# Mutating a minibinder against bacterial Peptidase M15

Target, Peptidase M15: MASRRIEDLHPTLQPLARQFVQECKDEGIDVLIYLTYRSGDEQNELYAQGRTKPGKIVTKVKAGHSDHNRMLDGKPASLAFDAVPLRTVDGKKVAIWNDPVLWSKMGEIATNIGLSWGGNWKKFVDKPHFYLKF

Starting binder: NLDEEDFEKLAILVRERLIEPLKLFGKEQAKSYAEFLKSEMREMKKKGLSSKEYTDRFIEAVDKAL

Structure prediction before any mutation:
């Protein structure tokens, strides 16, 4: 089951995620953390697609090998969270996927507080992805 | 230069990047991000940061992912 809870992040990442949200807010950027932990069962269902189940192949990663599927002492402890900037439109919060300035500001905030950012990946950019690098 | 196996891996990674927007936010949100990815890749090509071949295959992968 997919989680959006900060409590399902690795204990070291939890305060950084809270700081990230607050610092984005201080810069006028409202963010939604929409994925923290994805269960091993859900990851294996994605892995089965296009192999033992119909559909296109959408991942090369099994349960236990995703940053979103890590466990610590039997509890979820994801090493990454996914976030998207929001804008209020007619009183409703809407995810904004296509604003390069918002993405760049979020990435800058994240790296300044010690997070790594998928938006800096050279070949396979993943701008919603924020993570711990060991 | 990339071969066909490399481009198949690219297509898988593109689909992986779009699955969460699609599952959690629906097709219009996923399409919005897909168009953004293509636009960013075209800009990288203009700046000499991506080859024509890689850019074309990336855009093809995005168009086929949804």
């Amino acid at each position: 089951m997919a989680s959006r809870r900060i409590e399902d992040l690795h204990p070291t990442l939890q305060p950084l995620a809270r700081q990230f949200v607050q610092e984005c807010k201080d810069e006028g950027i409202d963010v939604l953390i929409y994925l923290t932990y994805r269960s091993g069962d859900e990851q294996n269902e994605l892995y089965a697609q296009g192999r033992t189940k119909p559909g296109k192949i959408v991942t090369k990663v099994k349960a236990g090998h995703s940053d979103h599927n890590r466990m610590l002492d039997g509890k979820p402890a994801s090493l990454a969270f996914d976030a998207v900037p929001l804008r209020t439109v007619d009183g409703k919060k809407v995810a904004i996927w296509n604003d390069p300035v918002l993405w760049s500001k979020m990435g800058e905030i994240a790296t300044n507080i010690g997070l790594s950012w998928g938006g800096n990946w050279k070949k396979f950019v993943d701008k919603p992805h924020f993570y711990l690098k060991f | 230069n990339l071969d066909e196996e490399d481009f198949e891996k690219l297509a898988i990674l593109v689909r992986e990047r779009l699955i969460e927007p699609l599952k959690l936010f629906g097709k219009e949100q996923a399409k919005s991000y897909a168009e953004f990815l293509k636009s960013e890749m075209r800009e990288m090509k203009k700046k000499g940061l991506s080859s024509k071949e890689y850019t074309d295959r990336f855009i093809e992968a995005v168009d086929k992912a949804l």

All structures here, and every gain, loss or tie in binding, were computed rather than measured.

## Around target D126 and K127

The first design carried R17K, in binder helix 1, and its predicted effect on binding was essentially null. Arginine had rested against target D126 and formed a salt bridge with it. Lysine kept both interactions and also reached target D82 and F124, while binder I19 met target L46. Either positive side chain appeared to suit this acidic patch, and the extra contacts brought no clear benefit. The starting binder remained the best design so far.

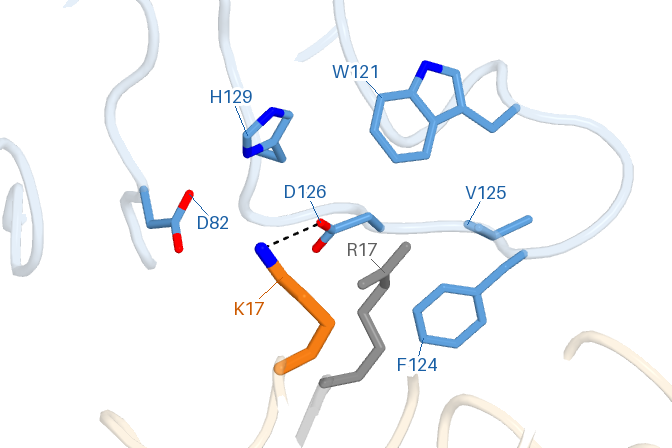
R17K near target D82, F124 and D126, with the old side chain in gray, the new one in orange and target residues in blue. Dashes in these pictures mark polar contacts in a single prediction; the discussion ignores those that don't recur across predictions.

Y33F, in helix 2, was about neutral for predicted binding. Phenylalanine lay against target W97 and P128 as tyrosine had, but without the hydroxyl it lost a hydrogen bond to the backbone of target K127. Elsewhere, binder I12 and E16 gained contacts with target V58, and binder R15 came close to the like-charged target K56. On this background the ring alone seemed sufficient, though the mutation was not kept.

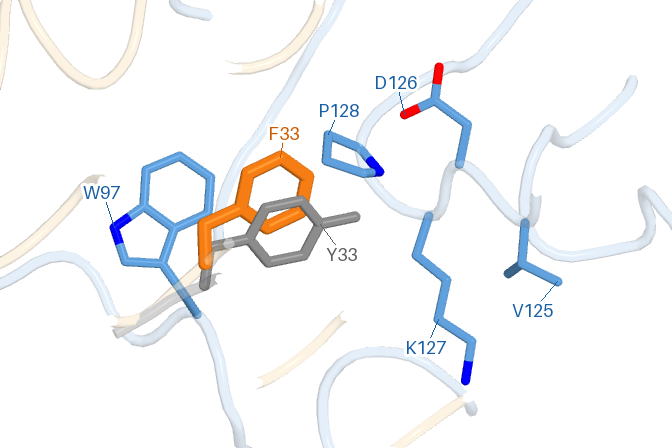
Y33F beside target W97, K127 and P128.

R17Q made the modeled binder neither clearly tighter nor looser than the starting one. Glutamine gave up the salt bridge to target D126 but stayed against that residue and hydrogen-bonded to the backbone of target V125. A positive charge therefore looked dispensable here, at least when another polar contact replaced it. R17 was retained.

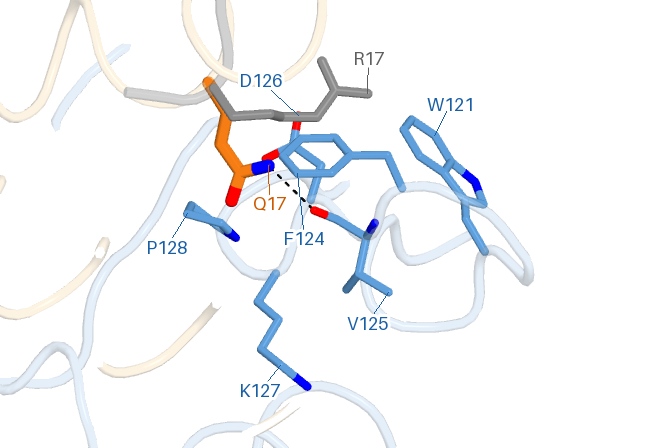
R17Q beside target V125 and D126.

## Helix 1 at target Y34 and T59

With L24V swapped in, the design ended up a stronger binder by prediction. Leucine had packed against target Y34, whereas the shorter valine only grazed Y34 and target R4. Binder R17 also gained a hydrogen bond to the backbone of target F124. Less contact at position 24 did not itself explain the improvement, although the change may have let the helix settle differently. This became the best design so far, and V24 was carried forward.

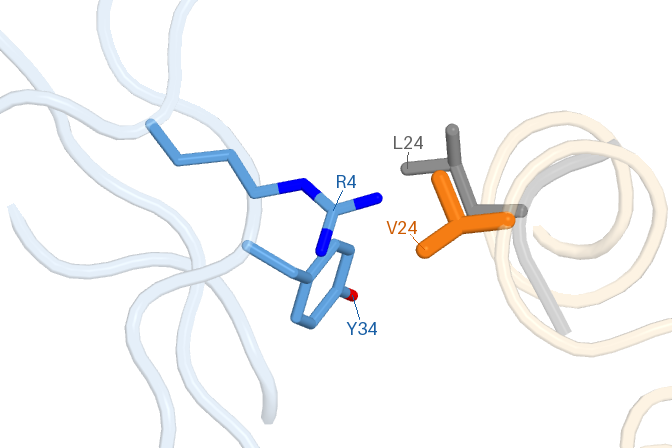
L24V near target R4 and Y34.

For the E16I variant, the computed strength of binding persisted at about the same level. Glutamate had touched target T59 and hydrogen-bonded to it, while isoleucine merely brushed target R38 and L46. Binder I12 lost its contacts with target I57, T59 and K60, and binder P21 gained one with target Y34. The contacts did not make clear why these losses cost so little. The mutation was set aside.

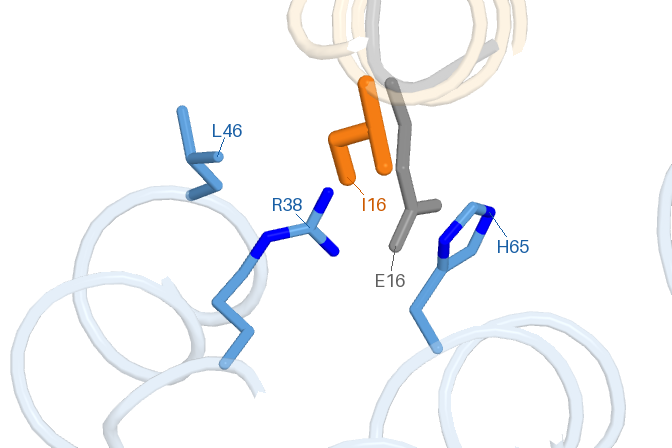
E16I near target R38 and L46, with the old binder laid onto the new pose.

## The aromatic residues facing target W97

When F36Y was modeled, the complex was destabilized relative to the L24V design. In helix 2, phenylalanine had nestled among target W97, N98, P100, W103 and K127. Tyrosine kept all but W97, and a hydrogen bond gained between binder S32 and target N98 did not make up the difference. This pocket of tryptophan and proline rings probably accommodated a plain phenyl group better than one bearing a polar hydroxyl.

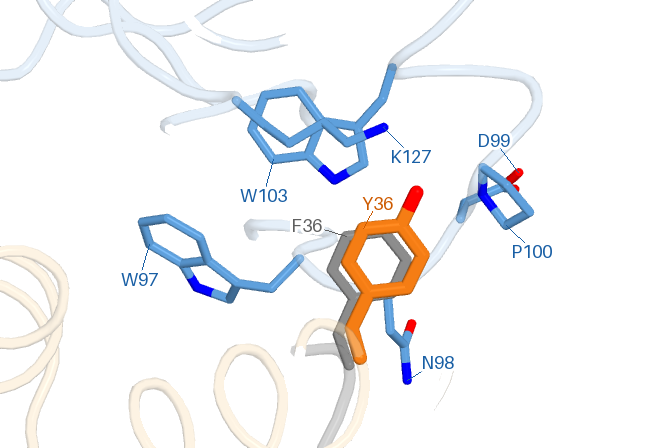
F36Y among target W97, N98, P100, W103 and K127.

The predicted effect of I12D/F25Y, both in helix 1, was strongly unfavorable. No reliable pose emerged, so the new contacts were unknown. I12 had lain along the target loop from I57 to K60, and F25 had occupied a hydrophobic patch formed by target L32, Y34, V84, A95 and W97. Burying a charge or a hydroxyl is costly without a polar partner, so either mutation could have been responsible.

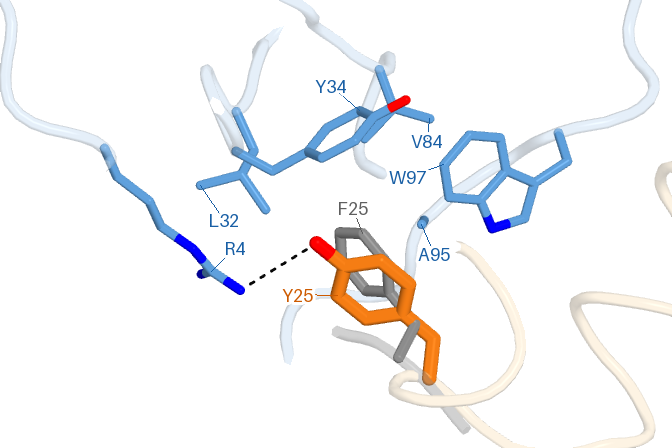
F25Y among target L32, Y34, V84, A95 and W97.

Y33W/F36Y was unfavorable for predicted binding. Tryptophan kept the tyrosine's contacts with target W97 and P128 and added W103. Y36 stayed in the pocket that F36 had filled, now hydrogen-bonding to target K127. Binder R17 gained a salt bridge to target D82 but lost its bond to the F124 backbone, and binder E20 approached the like-charged target E42. Since F36Y had also fared worse alone, the larger ring at 33 evidently did not rescue it, though its own effect remained unknown.

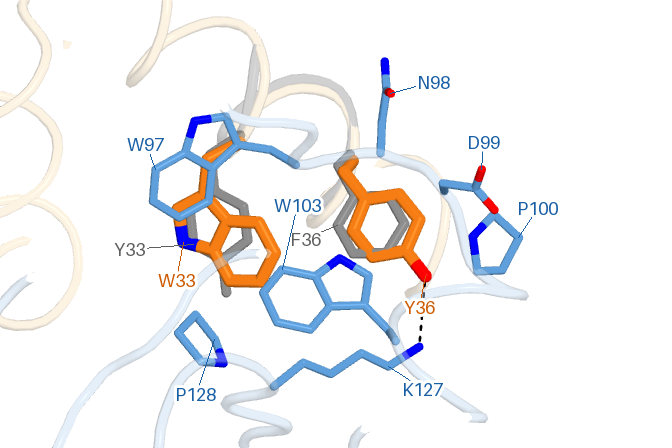
Y33W/F36Y beside target W97, W103, K127 and P128.

F36R made the modeled binder much looser than the best design so far. Arginine touched only target W97 and N98, giving up P100, W103 and K127. A flexible, positively charged side chain probably filled the pocket poorly and was unwelcome beside the target's lysine. As with tyrosine, a more polar residue did worse than phenylalanine, and F36 stayed.

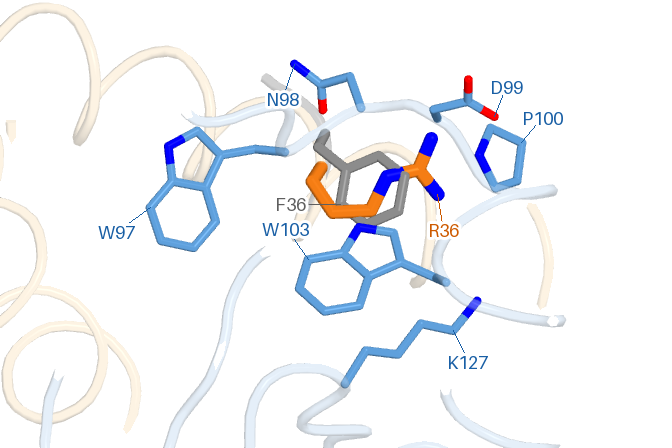
F36R near target W97, N98, P100, W103 and K127.

## Along helices 1 and 2

Swapping I12R into the L24V design gave a weaker predicted binder. The pose shifted, and arginine lay against target Y47 instead of the I57–K60 loop. Binder R15 also lost its hold on target K56, I57 and V58, while binder E16 found target Q43 and binder P21 found Y34. A compact hydrophobic residue may have suited this lysine-flanked loop better than a long positive one. Because E16I had shed some I12 contacts harmlessly, the broader displacement was the more plausible cause.

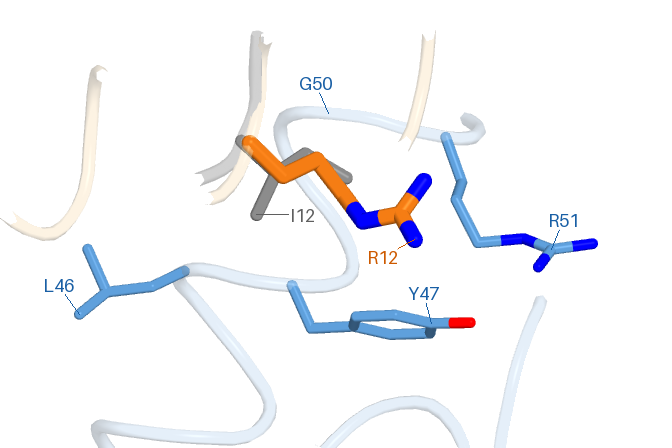
I12R near target L46 and Y47, with the old binder laid onto the new pose.

For the L10M/R17Y variant, the computed strength of binding shrank sharply, and the binder could not be placed with confidence. L10 had made no consistent target contact in the best design so far. R17 had hydrogen-bonded to the backbone of target F124 and V125 and paired with D126. A rigid ring might have fitted where flexible lysine and glutamine had been tolerated less well than they did, but the two helix 1 mutations were never separated.

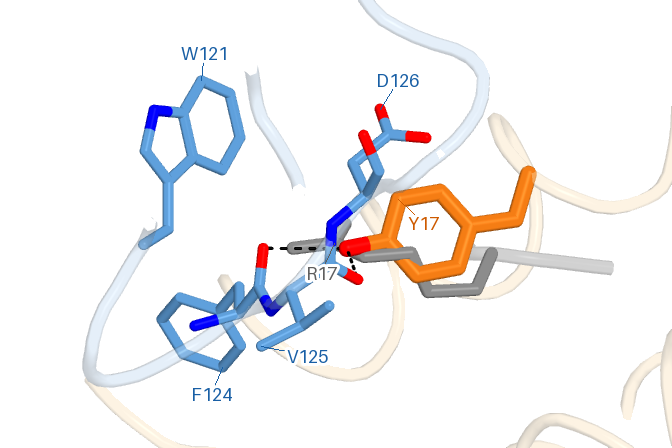
R17Y beside target F124, V125 and D126.

When Y33F was modeled again, now on the L24V background, the complex was destabilized. Both rings contacted target W97 and P128, and this time the tyrosine had shown no hydrogen bond to lose. Binder E20 moved near the like-charged target E42, and binder E40 gained packing against target K127. These small changes did not clearly explain the decline, but a mutation that was neutral in one design had proved costly in a close relative.

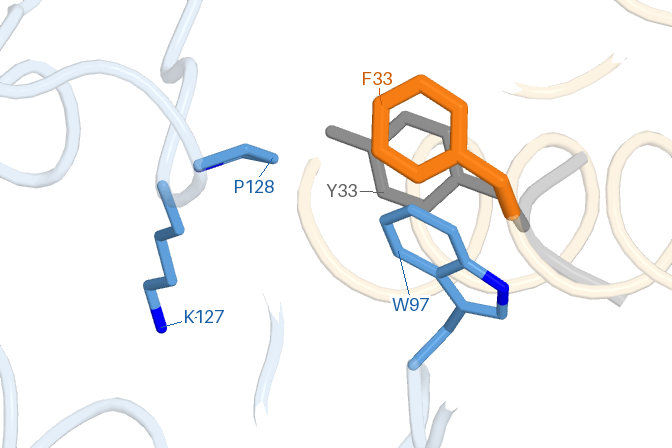
Y33F beside target W97, K127 and P128.

The computed effect of F25M on binding was strongly unfavorable. Methionine retained target Y34 and W97 but lost L32, V84 and A95. In helix 2, binder Q29 also lost its packing against target W97, and F36 its contact with target P100. Hydrophobic character alone was apparently not enough: the broad phenyl ring seemed necessary to span the patch, and may have steadied the neighboring helix as well.

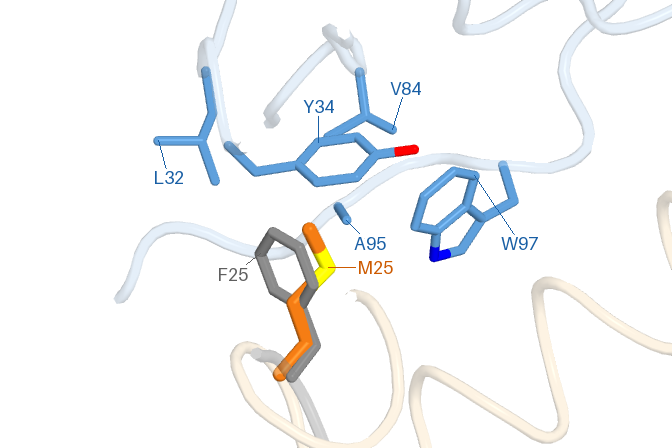
F25M among target L32, Y34, V84, A95 and W97.

R15M/F36W was highly unfavorable for predicted binding, and it yielded no trustworthy pose. In helix 1, R15 had rested on target K56 and V58 and hydrogen-bonded to the I57 backbone, a bond that methionine's side chain could not donate. Tryptophan may also have been too bulky for the F36 pocket. Neither mutation could be blamed individually, and L24V remained the best design so far.

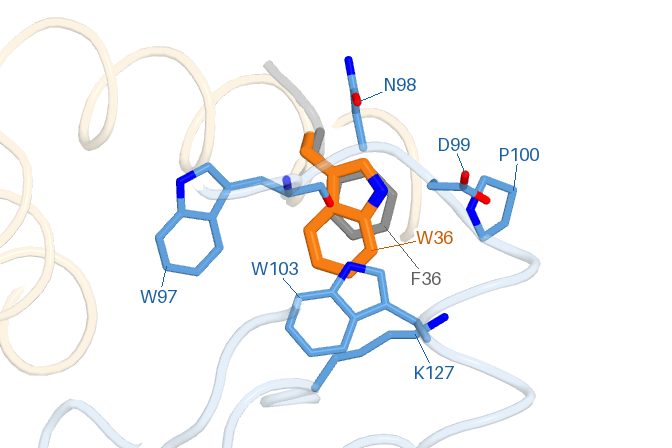
F36W among target W97, N98, P100, W103 and K127.

## Helix 1 beside target W97, Y34 and K60

P21A made the binder tighter in the model than the best design so far. Alanine touched target W97 just as proline had, but the contacts nearby rearranged. Binder R17 gained a hydrogen bond to target Y34, a salt bridge to D82 and contact with P128, while losing its bond to the F124 backbone and its packing on D126. Binder E16 lost its hydrogen bond to target T59. Proline lacks the backbone NH that a regular helix uses, so alanine may have relaxed helix 1 and repositioned R17. A21 was carried forward with V24.

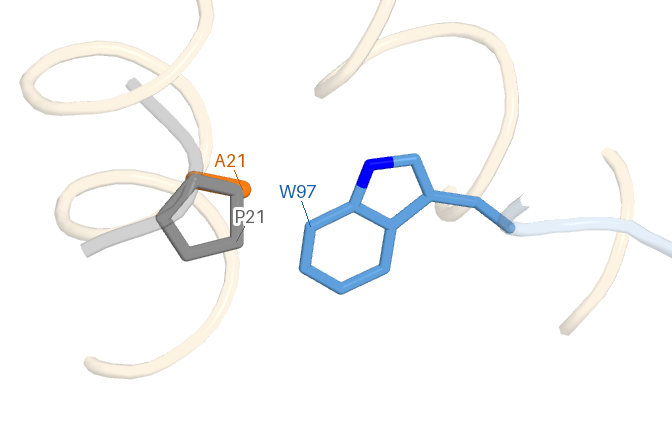
P21A beside target W97.

With K9Q/V24K swapped into that design, the result was a stronger predicted binder, and both mutations were kept. The contact partners were unchanged, with position 9 against target K60 and position 24 against target Y34. Glutamine removed a positive charge beside the target's lysine, which may have eased repulsion. Lysine at 24 could lay its aliphatic stem on the tyrosine ring while leaving its charge exposed. Neither mutation was modeled alone, so the gain belonged to the pair.

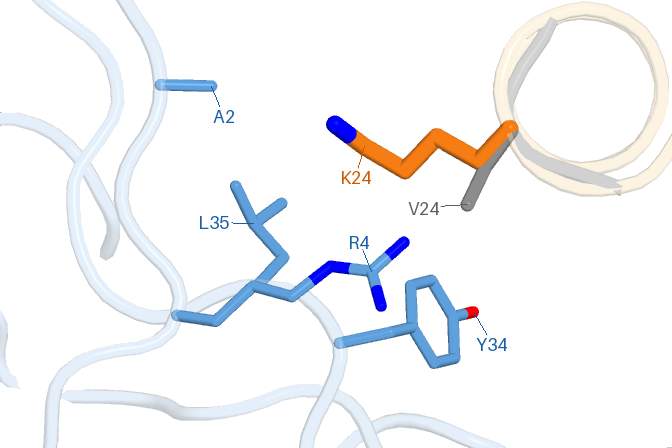
V24K near target R4 and Y34.

## What the target favored

The best design overall carried K9Q/P21A/L24K relative to the start. It was predicted to bind far better than the starting binder, and its interface was modeled with confidence.

Final binder: NLDEEDFEQLAILVRERLIEALKKFGKEQAKSYAEFLKSEMREMKKKGLSSKEYTDRFIEAVDKAL

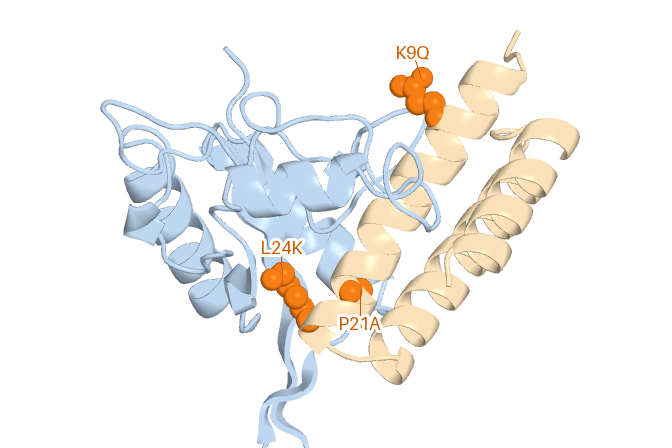
The whole final complex, with the target in pale blue, the binder in pale orange and the side chains that differ from the start as orange spheres.

The predictions favored phenylalanine at two binder positions: F25 on the patch around target L32, V84 and A95, and F36 in the pocket by target P100 and W103. Target W97 lay between them, contacted by binder A21, F25, Q29 and Y33. Tyrosine was the safer ring at 33, and in the final complex it hydrogen-bonded to the target K127 backbone.

Along helix 1, the models favored hydrophobic I12 against the target's I57–K60 loop, with R15 bonded to that loop's backbone. Position 17 accepted arginine, lysine or glutamine near target D126, and position 16 tolerated isoleucine. Alanine was preferred to proline at 21. Position 24 did better with valine than leucine, and better again with lysine when accompanied by Q9.

The changes to avoid, by these predictions, were methionine at 25, tyrosine or arginine at 36, and arginine at 12, along with the pairs I12D/F25Y, Y33W/F36Y, L10M/R17Y and R15M/F36W. The predicted gains came from adjusting helix 1 while leaving the aromatic anchors intact.